The site on this target, a hemerythrin HHE cation binding region protein from Neptuniibacter, posed a problem of mixed charge. Its largely helical surface carried lysines and an arginine along one stretch and several carboxylates along another, with hydrophobic side chains among them. A binder, here a nanobody, had to accommodate all three. The binding effects described here were inferred by computation, as were the structures, and none was observed experimentally.

Target sequence: MKRVEALIPLSKDHHKALVTAKRIADLQAQAEQEIGEYWDAKREVIRDELLPHFSSEEHALGPLLTQDGDQYHQRLLDEHQMLLGLLAEKGSNNAFKFSELLKQHVRFEERELFPWLEANYSAEILERAMPEDYKA

Starting nanobody: QVQLQESGGGLVQAGGSLRLSCAASGSIRRVYDMDWDRQAPGKQRELVATISRNGRAGYADSVKGRFTISRDNAKNTVYLQMNSLKPEDTAVYYCNAEAVGDDGIITEYWGQGTQVTVSS

Folding the sequences together gives this model.
């Protein structure tokens, strides 16, 4: 029920990411030019925020996703690359695709990946896996 | 709740400079992105510049190289340095912040706006 302490910093990043996804999705009511201007200004800032987050998950959590966790590991890597690919390009269509995938990705991690880790590893093991940058 | 107050607008001749400020106050637990938007008469509001909590900035193409966004996290204040101003920059400039107040929810807040008028 409660998130293991070692994973809370990642969940805080996810809260911000969901707000970002919602803000982009809400742009559907705007004119195409305003959507494009928003995306063009924001996409590199978003990328720079997500890169350290993705790297920490891949390097800290990836090694734990063996055996029964292999499918979670593959999905983590695939979705991170897809998200970065969308951020690399201008255009309002990329913004909406990014918003939807980001929402799905955060939900995957919070509802499937993190609970699996919490069920398969002790809090102590998870704490030792997380980099010092992410320790509370 | 969180309140945003802009200052620094005014009338300036083309080629001139202005510096806008916007301070967030109230029951604030954390401020994330802070943005400057503008709205010219008869146009939709558009993002001008954004800055993340960690200081990463982004700009609309129309202002790139002329405007600089910065922030002071200790004061929850964002600044927009506007150089080489053009009549096309004439607009009401709005401050926006994504912030967490007492309820723990990230919410978008807007200031009242400050008028910038660039005369030819």
């Amino acid at each position: 029920m409660k998130r293991v302490e070692a994973l809370i910093p990642l969940s805080k990043d996810h809260h911000k990411a969901l707000v970002t996804a919602k803000r982009i999705a809400d742009l559907q009511a705007q004119a195409e030019q305003e959507i494009g201007e928003y995306w063009d200004a924001k996409r590199e800032v978003i990328r720079d925020e997500l890169l350290p987050h993705f790297s920490s998950e891949e390097h800290a959590l990836g090694p734990l996703l063996t055996q029964d966790g292999d499918q979670y590991h593959q999905r983590l890597l695939d979705e991170h690359q897809m998200l970065l690919g969308l951020l690399a390009e201008k255009g309002s269509n990329n913004a909406f695709k990014f918003s939807e995938l980001l929402k799905q990705h955060v939900r995957f991690e919070e509802r499937e990946l993190f609970p699996w880790l919490e069920a398969n590893y002790s809090a102590e093991i998870l704490e030792r896996a997380m980099p010092e940058d992410y320790k509370a | 709740q969180v309140q945003l107050q802009e200052s620094g607008g005014g009338l300036v001749q083309a080629g001139g400079s202005l510096r806008l400020s916007c301070a967030a106050s109230g029951s604030i637990r954390r401020v994330y992105d802070m943005d400057w938007d503008r709205q010219a008469p008869g146009k939709q509001r558009e993002l001008v510049a954004t800055i993340s909590r960690n200081g990463r900035a982004g700009y609309a193409d129309s202002v790139k190289g002329r405007f600089t966004i910065s922030r002071d996290n200790a004061k929850n204040t964002v600044y927009l340095q506007m150089n080489s101003l053009k009549p096309e920059d004439t607009a009401v400039y709005y401050c926006n912040a994504e912030a967490v107040g007492d309820d723990g929810i990230i919410t978008e807040y807007w200031g009242q706006g400050t008028q910038v008028t660039v005369s030819s």

Residues are numbered sequentially along each chain, without an antibody numbering scheme. Each mutant was made from the best design so far, the incumbent, and compared with it.

Due to R56K, the predicted interaction was greatly reinforced. In the binder's CDR2, Arg56 had rested against the target's Asp48. Lysine kept that contact, added packing with Glu44 and Val45, and formed a salt bridge to Glu44. Its charged tip and hydrocarbon stem plausibly suited this mix of acids and valine, at least in the starting design. The mutant became the incumbent.

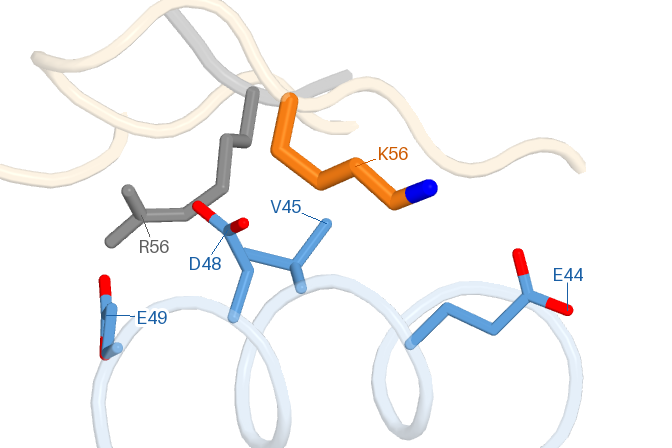
R56K beside target Glu44, Val45, Asp48 and Glu49, with the old side chain gray, the new one orange and the target's residues blue. In every panel, a dashed line is a polar contact in that particular model; a bond that most other predictions lack is treated as absent in the text.

With G58D, predicted recognition of the target deteriorated sharply. Gly58 in CDR2 had only grazed the target's Ala41 and Val45, and the mutant could not be placed reliably. There may have been little room for a side chain, particularly a charged one facing nonpolar groups.

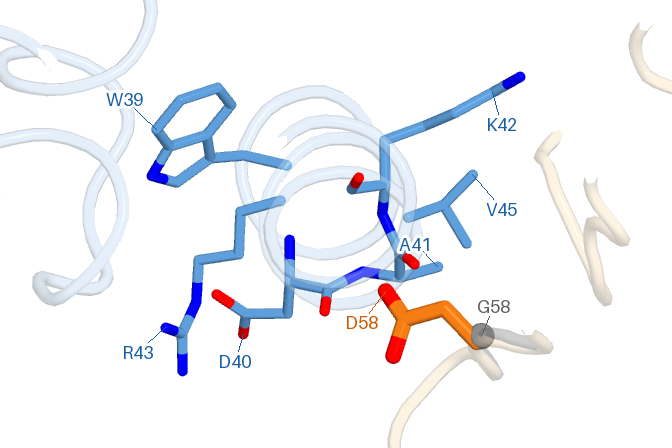
G58D laid onto the earlier design's pose, near target Ala41, Lys42 and Val45.

E98K was a large predicted regression from the incumbent. Glu98 in CDR3 had formed salt bridges with the target's Lys16 and Arg23. No dependable pose emerged for the lysine mutant, probably because it brought a positive charge between two others.

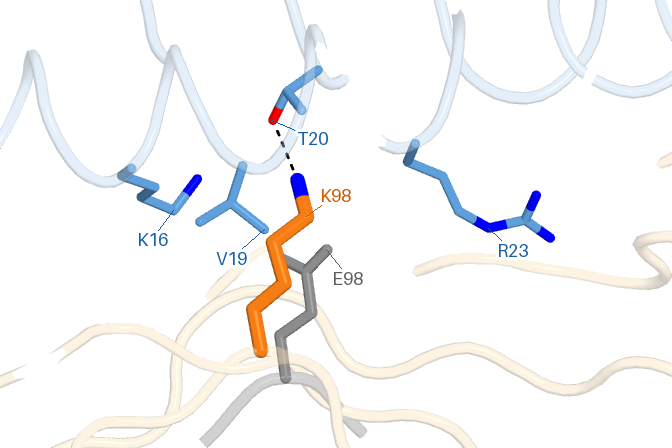
E98K with target Lys16, Val19, Thr20 and Arg23.

For T50W, the predicted outcome was a large loss of affinity. Thr50 in CDR2 had lain against the target's Lys42 and hydrogen-bonded to it. Tryptophan removed the hydroxyl and was probably too bulky for the space, leaving no credible model of the complex.

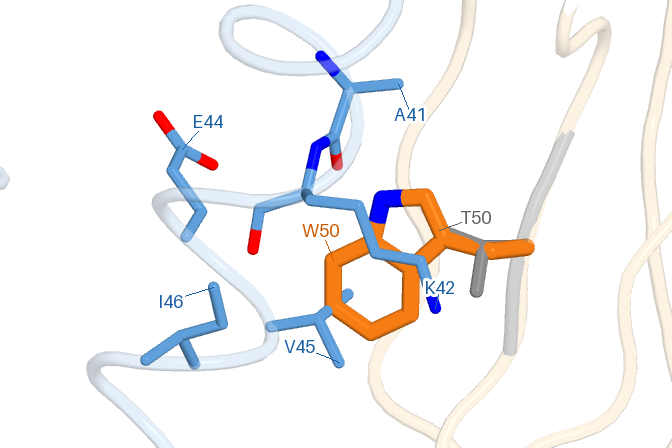
T50W superposed on the earlier design's pose, near target Ala41, Lys42 and Val45.

One would expect the S52H mutant to bind more weakly than the incumbent. Ser52 in CDR2 had made only glancing contact with the target's Val45, Asp48 and Glu49. Histidine pressed against Val45 and Glu49 and hydrogen-bonded to the latter. These added contacts did not explain the decline, though the ring may have crowded the site.

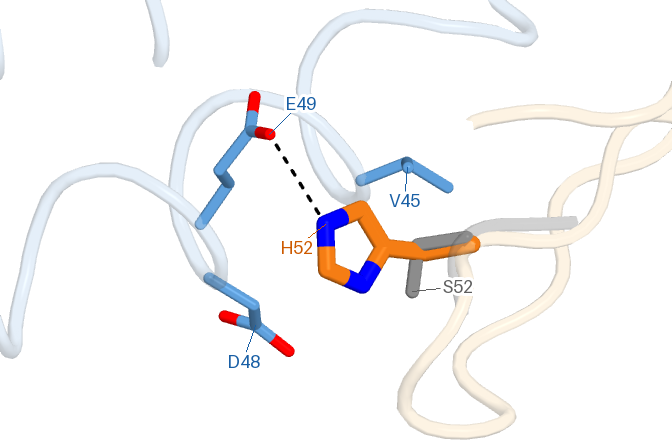
S52H with target Val45, Asp48 and Glu49.

E98P seemed, in the models, to help binding. Proline gave up the salt bridges to the target's Lys16 and Arg23 and simply lay against Lys16. Elsewhere in the binder, framework Asp37 replaced CDR1 Asp35 as a partner for Arg23, and Thr50 gained contact with the target's Val45. Position 98 therefore did not need an acid, and proline may have helped by restraining the backbone. The mutation was carried forward alongside R56K.

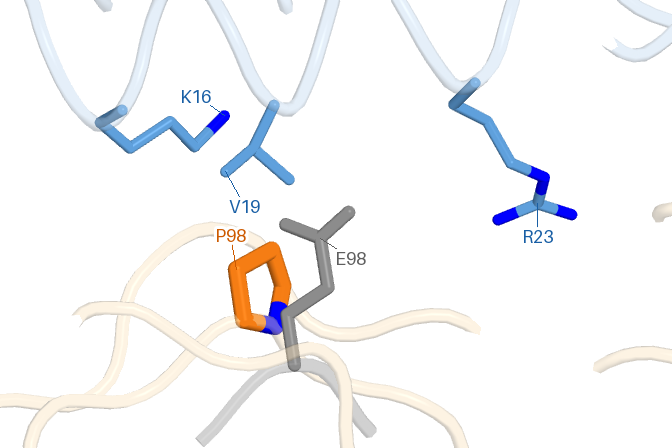
E98P with target Lys16, Val19 and Arg23.

Due to S52K, the modelled interaction was severely undermined. In the new incumbent, the binder's Ser52 sat against the target's Asp48 and hydrogen-bonded to it. Lysine might have complemented the nearby acids, yet it yielded no trustworthy pose. As with histidine, size seemed the likely obstacle.

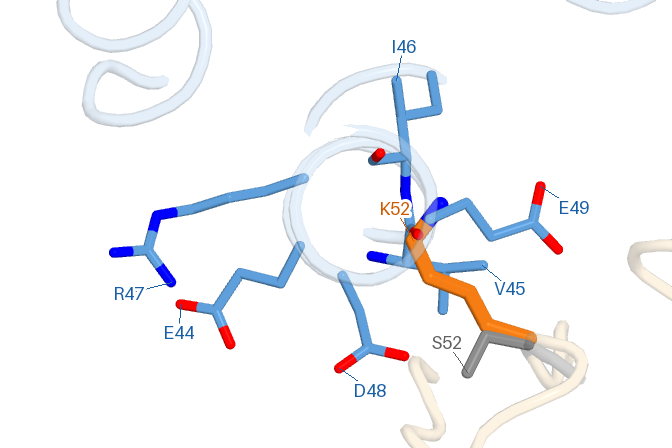
S52K laid onto the earlier design's pose, near target Val45, Asp48 and Glu49.

With G58E, recognition was predicted to deteriorate greatly. Where the binder's glycine had just brushed the target's Ala41 and Val45, the longer acid fared like aspartate and left the binding mode unresolved. Since both replacements were acidic, the cost of bulk could not be separated from that of charge.

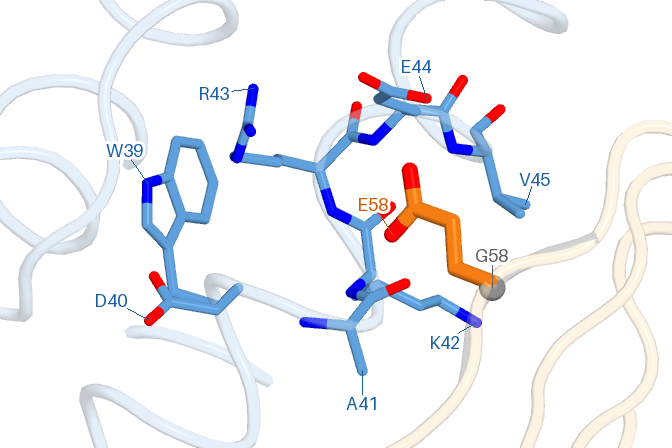
G58E superposed on the earlier design's pose, near target Ala41, Glu44 and Val45.

T50Y fell far behind the incumbent in predicted binding. The binder's Thr50 had been touching the target's Lys42 and Val45 while hydrogen-bonding to Lys42. Tyrosine offered a hydroxyl too, but at the far end of a ring, and no convincing pose was found. Both aromatic mutants thus pointed to a tight space.

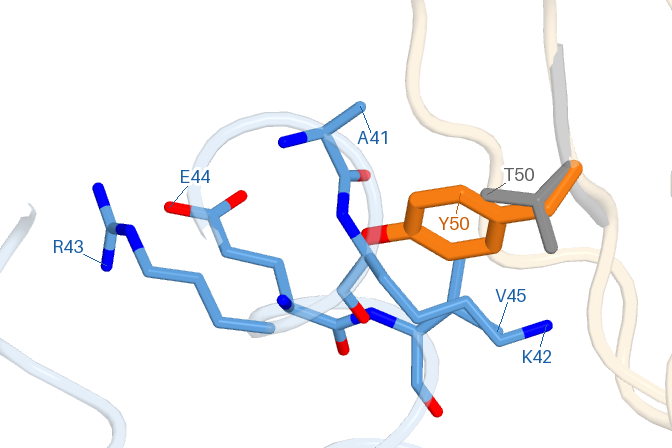
T50Y laid onto the earlier design's pose, near target Ala41, Lys42 and Val45.

For R53H, the prediction was essentially no change in affinity. Neither arginine nor histidine at this CDR2 position kept a lasting contact with the target, so there was apparently little to gain or lose. The incumbent kept Arg53.

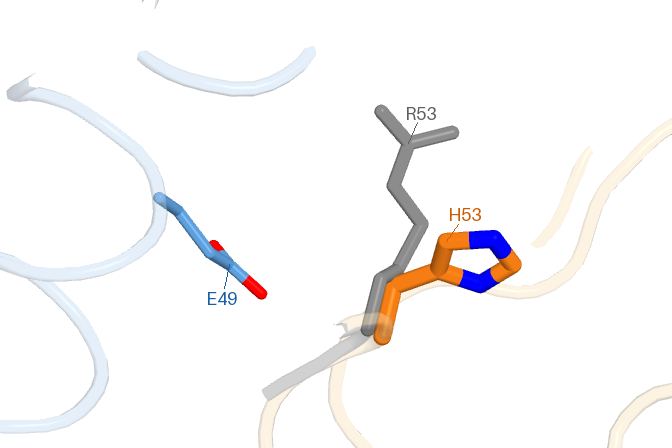
R53H with target Glu49.

The S52D mutant would be expected to bind less tightly than the incumbent. Aspartate lost serine's hydrogen bond to the target's Asp48 and touched only Val45. Among other shifts, the binder's Lys56 traded packing for a salt bridge with Asp48, while its Leu47 and Thr50 lost contact with the target's Lys42 and Val45, respectively. Repulsion from the neighboring acids may have contributed, but all three replacements for serine were also larger.

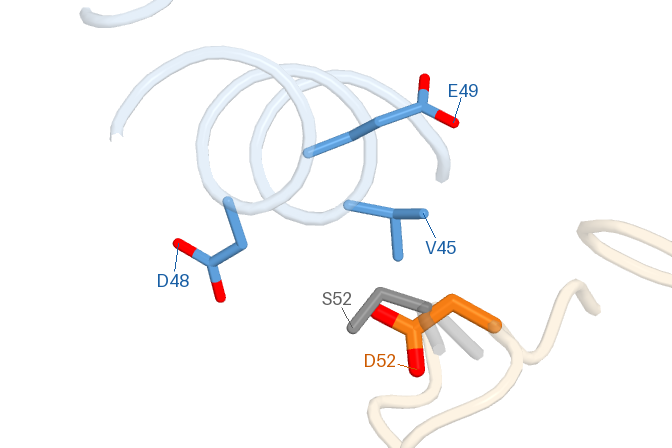
S52D with target Val45, Asp48 and Glu49.

The reversion K56R appeared about neutral for predicted binding. Arginine now matched lysine's contacts with the target's Glu44, Val45 and Asp48, adding a salt bridge to Asp48 but also approaching the like-charged Arg47. The binder's Asp35 regained its bridge to the target's Arg23, while its Leu47 lost contact with Lys42. Lysine's earlier advantage thus seemed to depend on the background, which now included Pro98. Lys56 stayed.

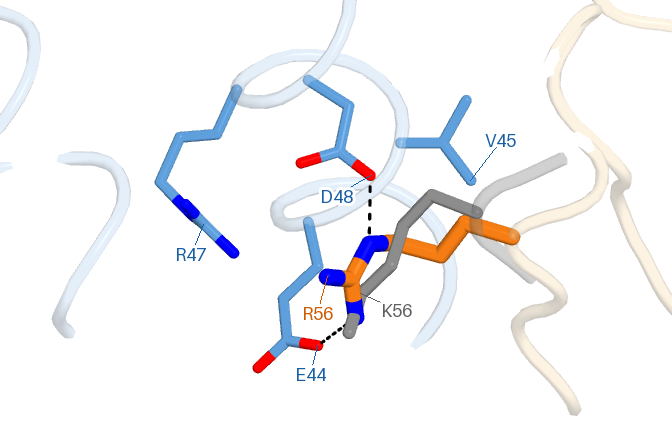
K56R with target Glu44, Val45, Arg47 and Asp48.

Due to N54R, the computed interaction was strengthened. Asn54 in CDR2 had hydrogen-bonded to the target's Asp48, whereas arginine lay against Asp48 and reached Pro52. No salt bridge appeared, so the benefit may have come from broader packing and a general attraction to this acidic stretch. The mutant became the incumbent.

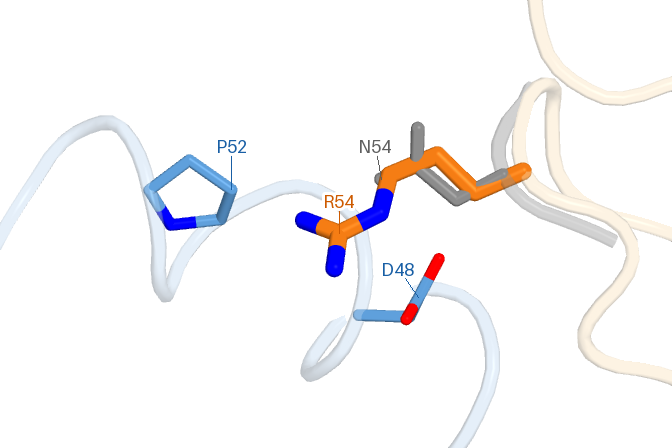
N54R with target Asp48 and Pro52.

With N96D, predicted recognition continued much as before. This CDR3 position exchanged a hydrogen bond to the target's Arg23 for a salt bridge. However, the binder's Asp37 lost its own bridge to Arg23, and its Lys56 lost the bridge to the target's Glu44 and the contact with Val45. Gains and losses may have canceled, and Asn96 was retained.

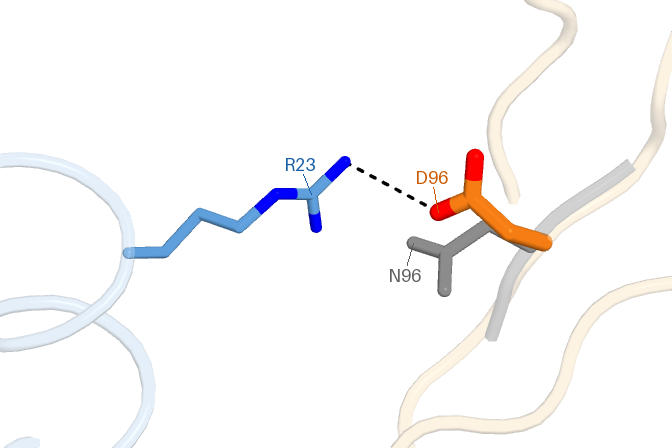
N96D with target Arg23.

V100E was a predicted improvement on the incumbent. Val100 in CDR3 had made no persistent contact, but glutamate reached the target's Lys12, lying alongside it and forming a salt bridge. Engaging this additional basic residue probably outweighed the contact lost between the binder's Arg54 and the target's Asp48. The mutation was kept.

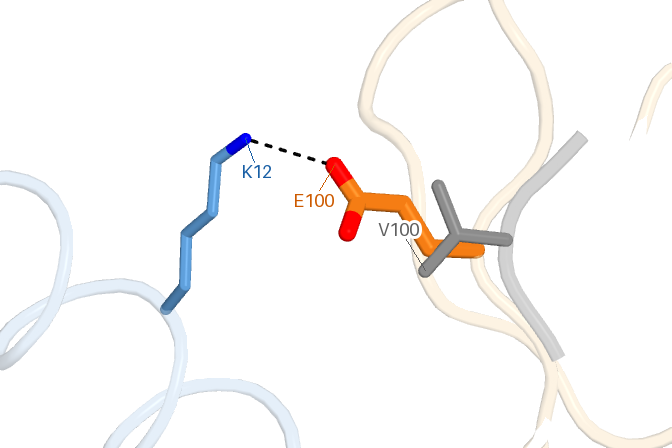
V100E with target Lys12.

The best design overall was N54R+K56-containing in CDR2 and altered twice in CDR3, in full N54R+R56K+E98P+V100E. It was predicted to bind far better than the starting nanobody, with a confidently modelled interface.

Final nanobody: QVQLQESGGGLVQAGGSLRLSCAASGSIRRVYDMDWDRQAPGKQRELVATISRRGKAGYADSVKGRFTISRDNAKNTVYLQMNSLKPEDTAVYYCNAPAEGDDGIITEYWGQGTQVTVSS

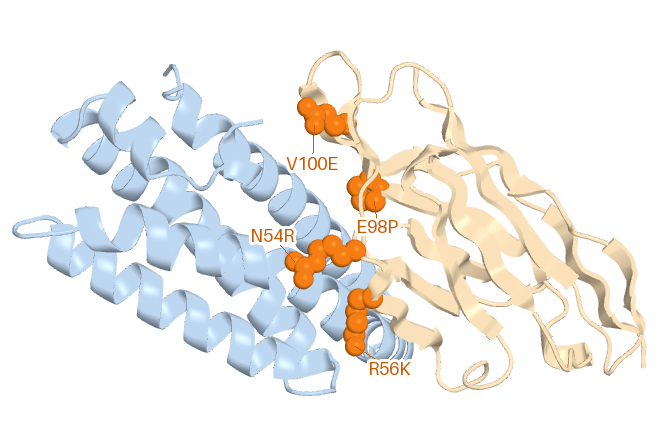
The whole final complex, with the target pale blue, the binder pale orange and the side chains that differ from the start as orange spheres.

The predictions favored a binder that met the target's basic residues with acids and its acidic stretch with long basic side chains. On the basic side, the binder's Glu100 paired with Lys12, Asp33 with Lys16 and Lys42, Asp35 with Lys42, and Asp37 and Glu108 with Arg23, although of these positions only 100 was varied. Binder position 96 accepted an amide or an acid, while 98 did best with proline, which finally rested against the target's Lys16 and Val19. On the acidic side, the models favored arginine at binder position 54 and either lysine or, in the later background, arginine at 56.

Between these charged anchors, the predictions favored keeping the binder's Thr50, Ser52 and Gly58 small, the first two supplying hydrogen bonds to the target's Lys42 and Asp48. They argued against aromatic rings at 50, larger residues of either charge at 52, acids at 58 and lysine at 98. Charge matching appeared most useful where there was room for the side chain and its partner was not already engaged.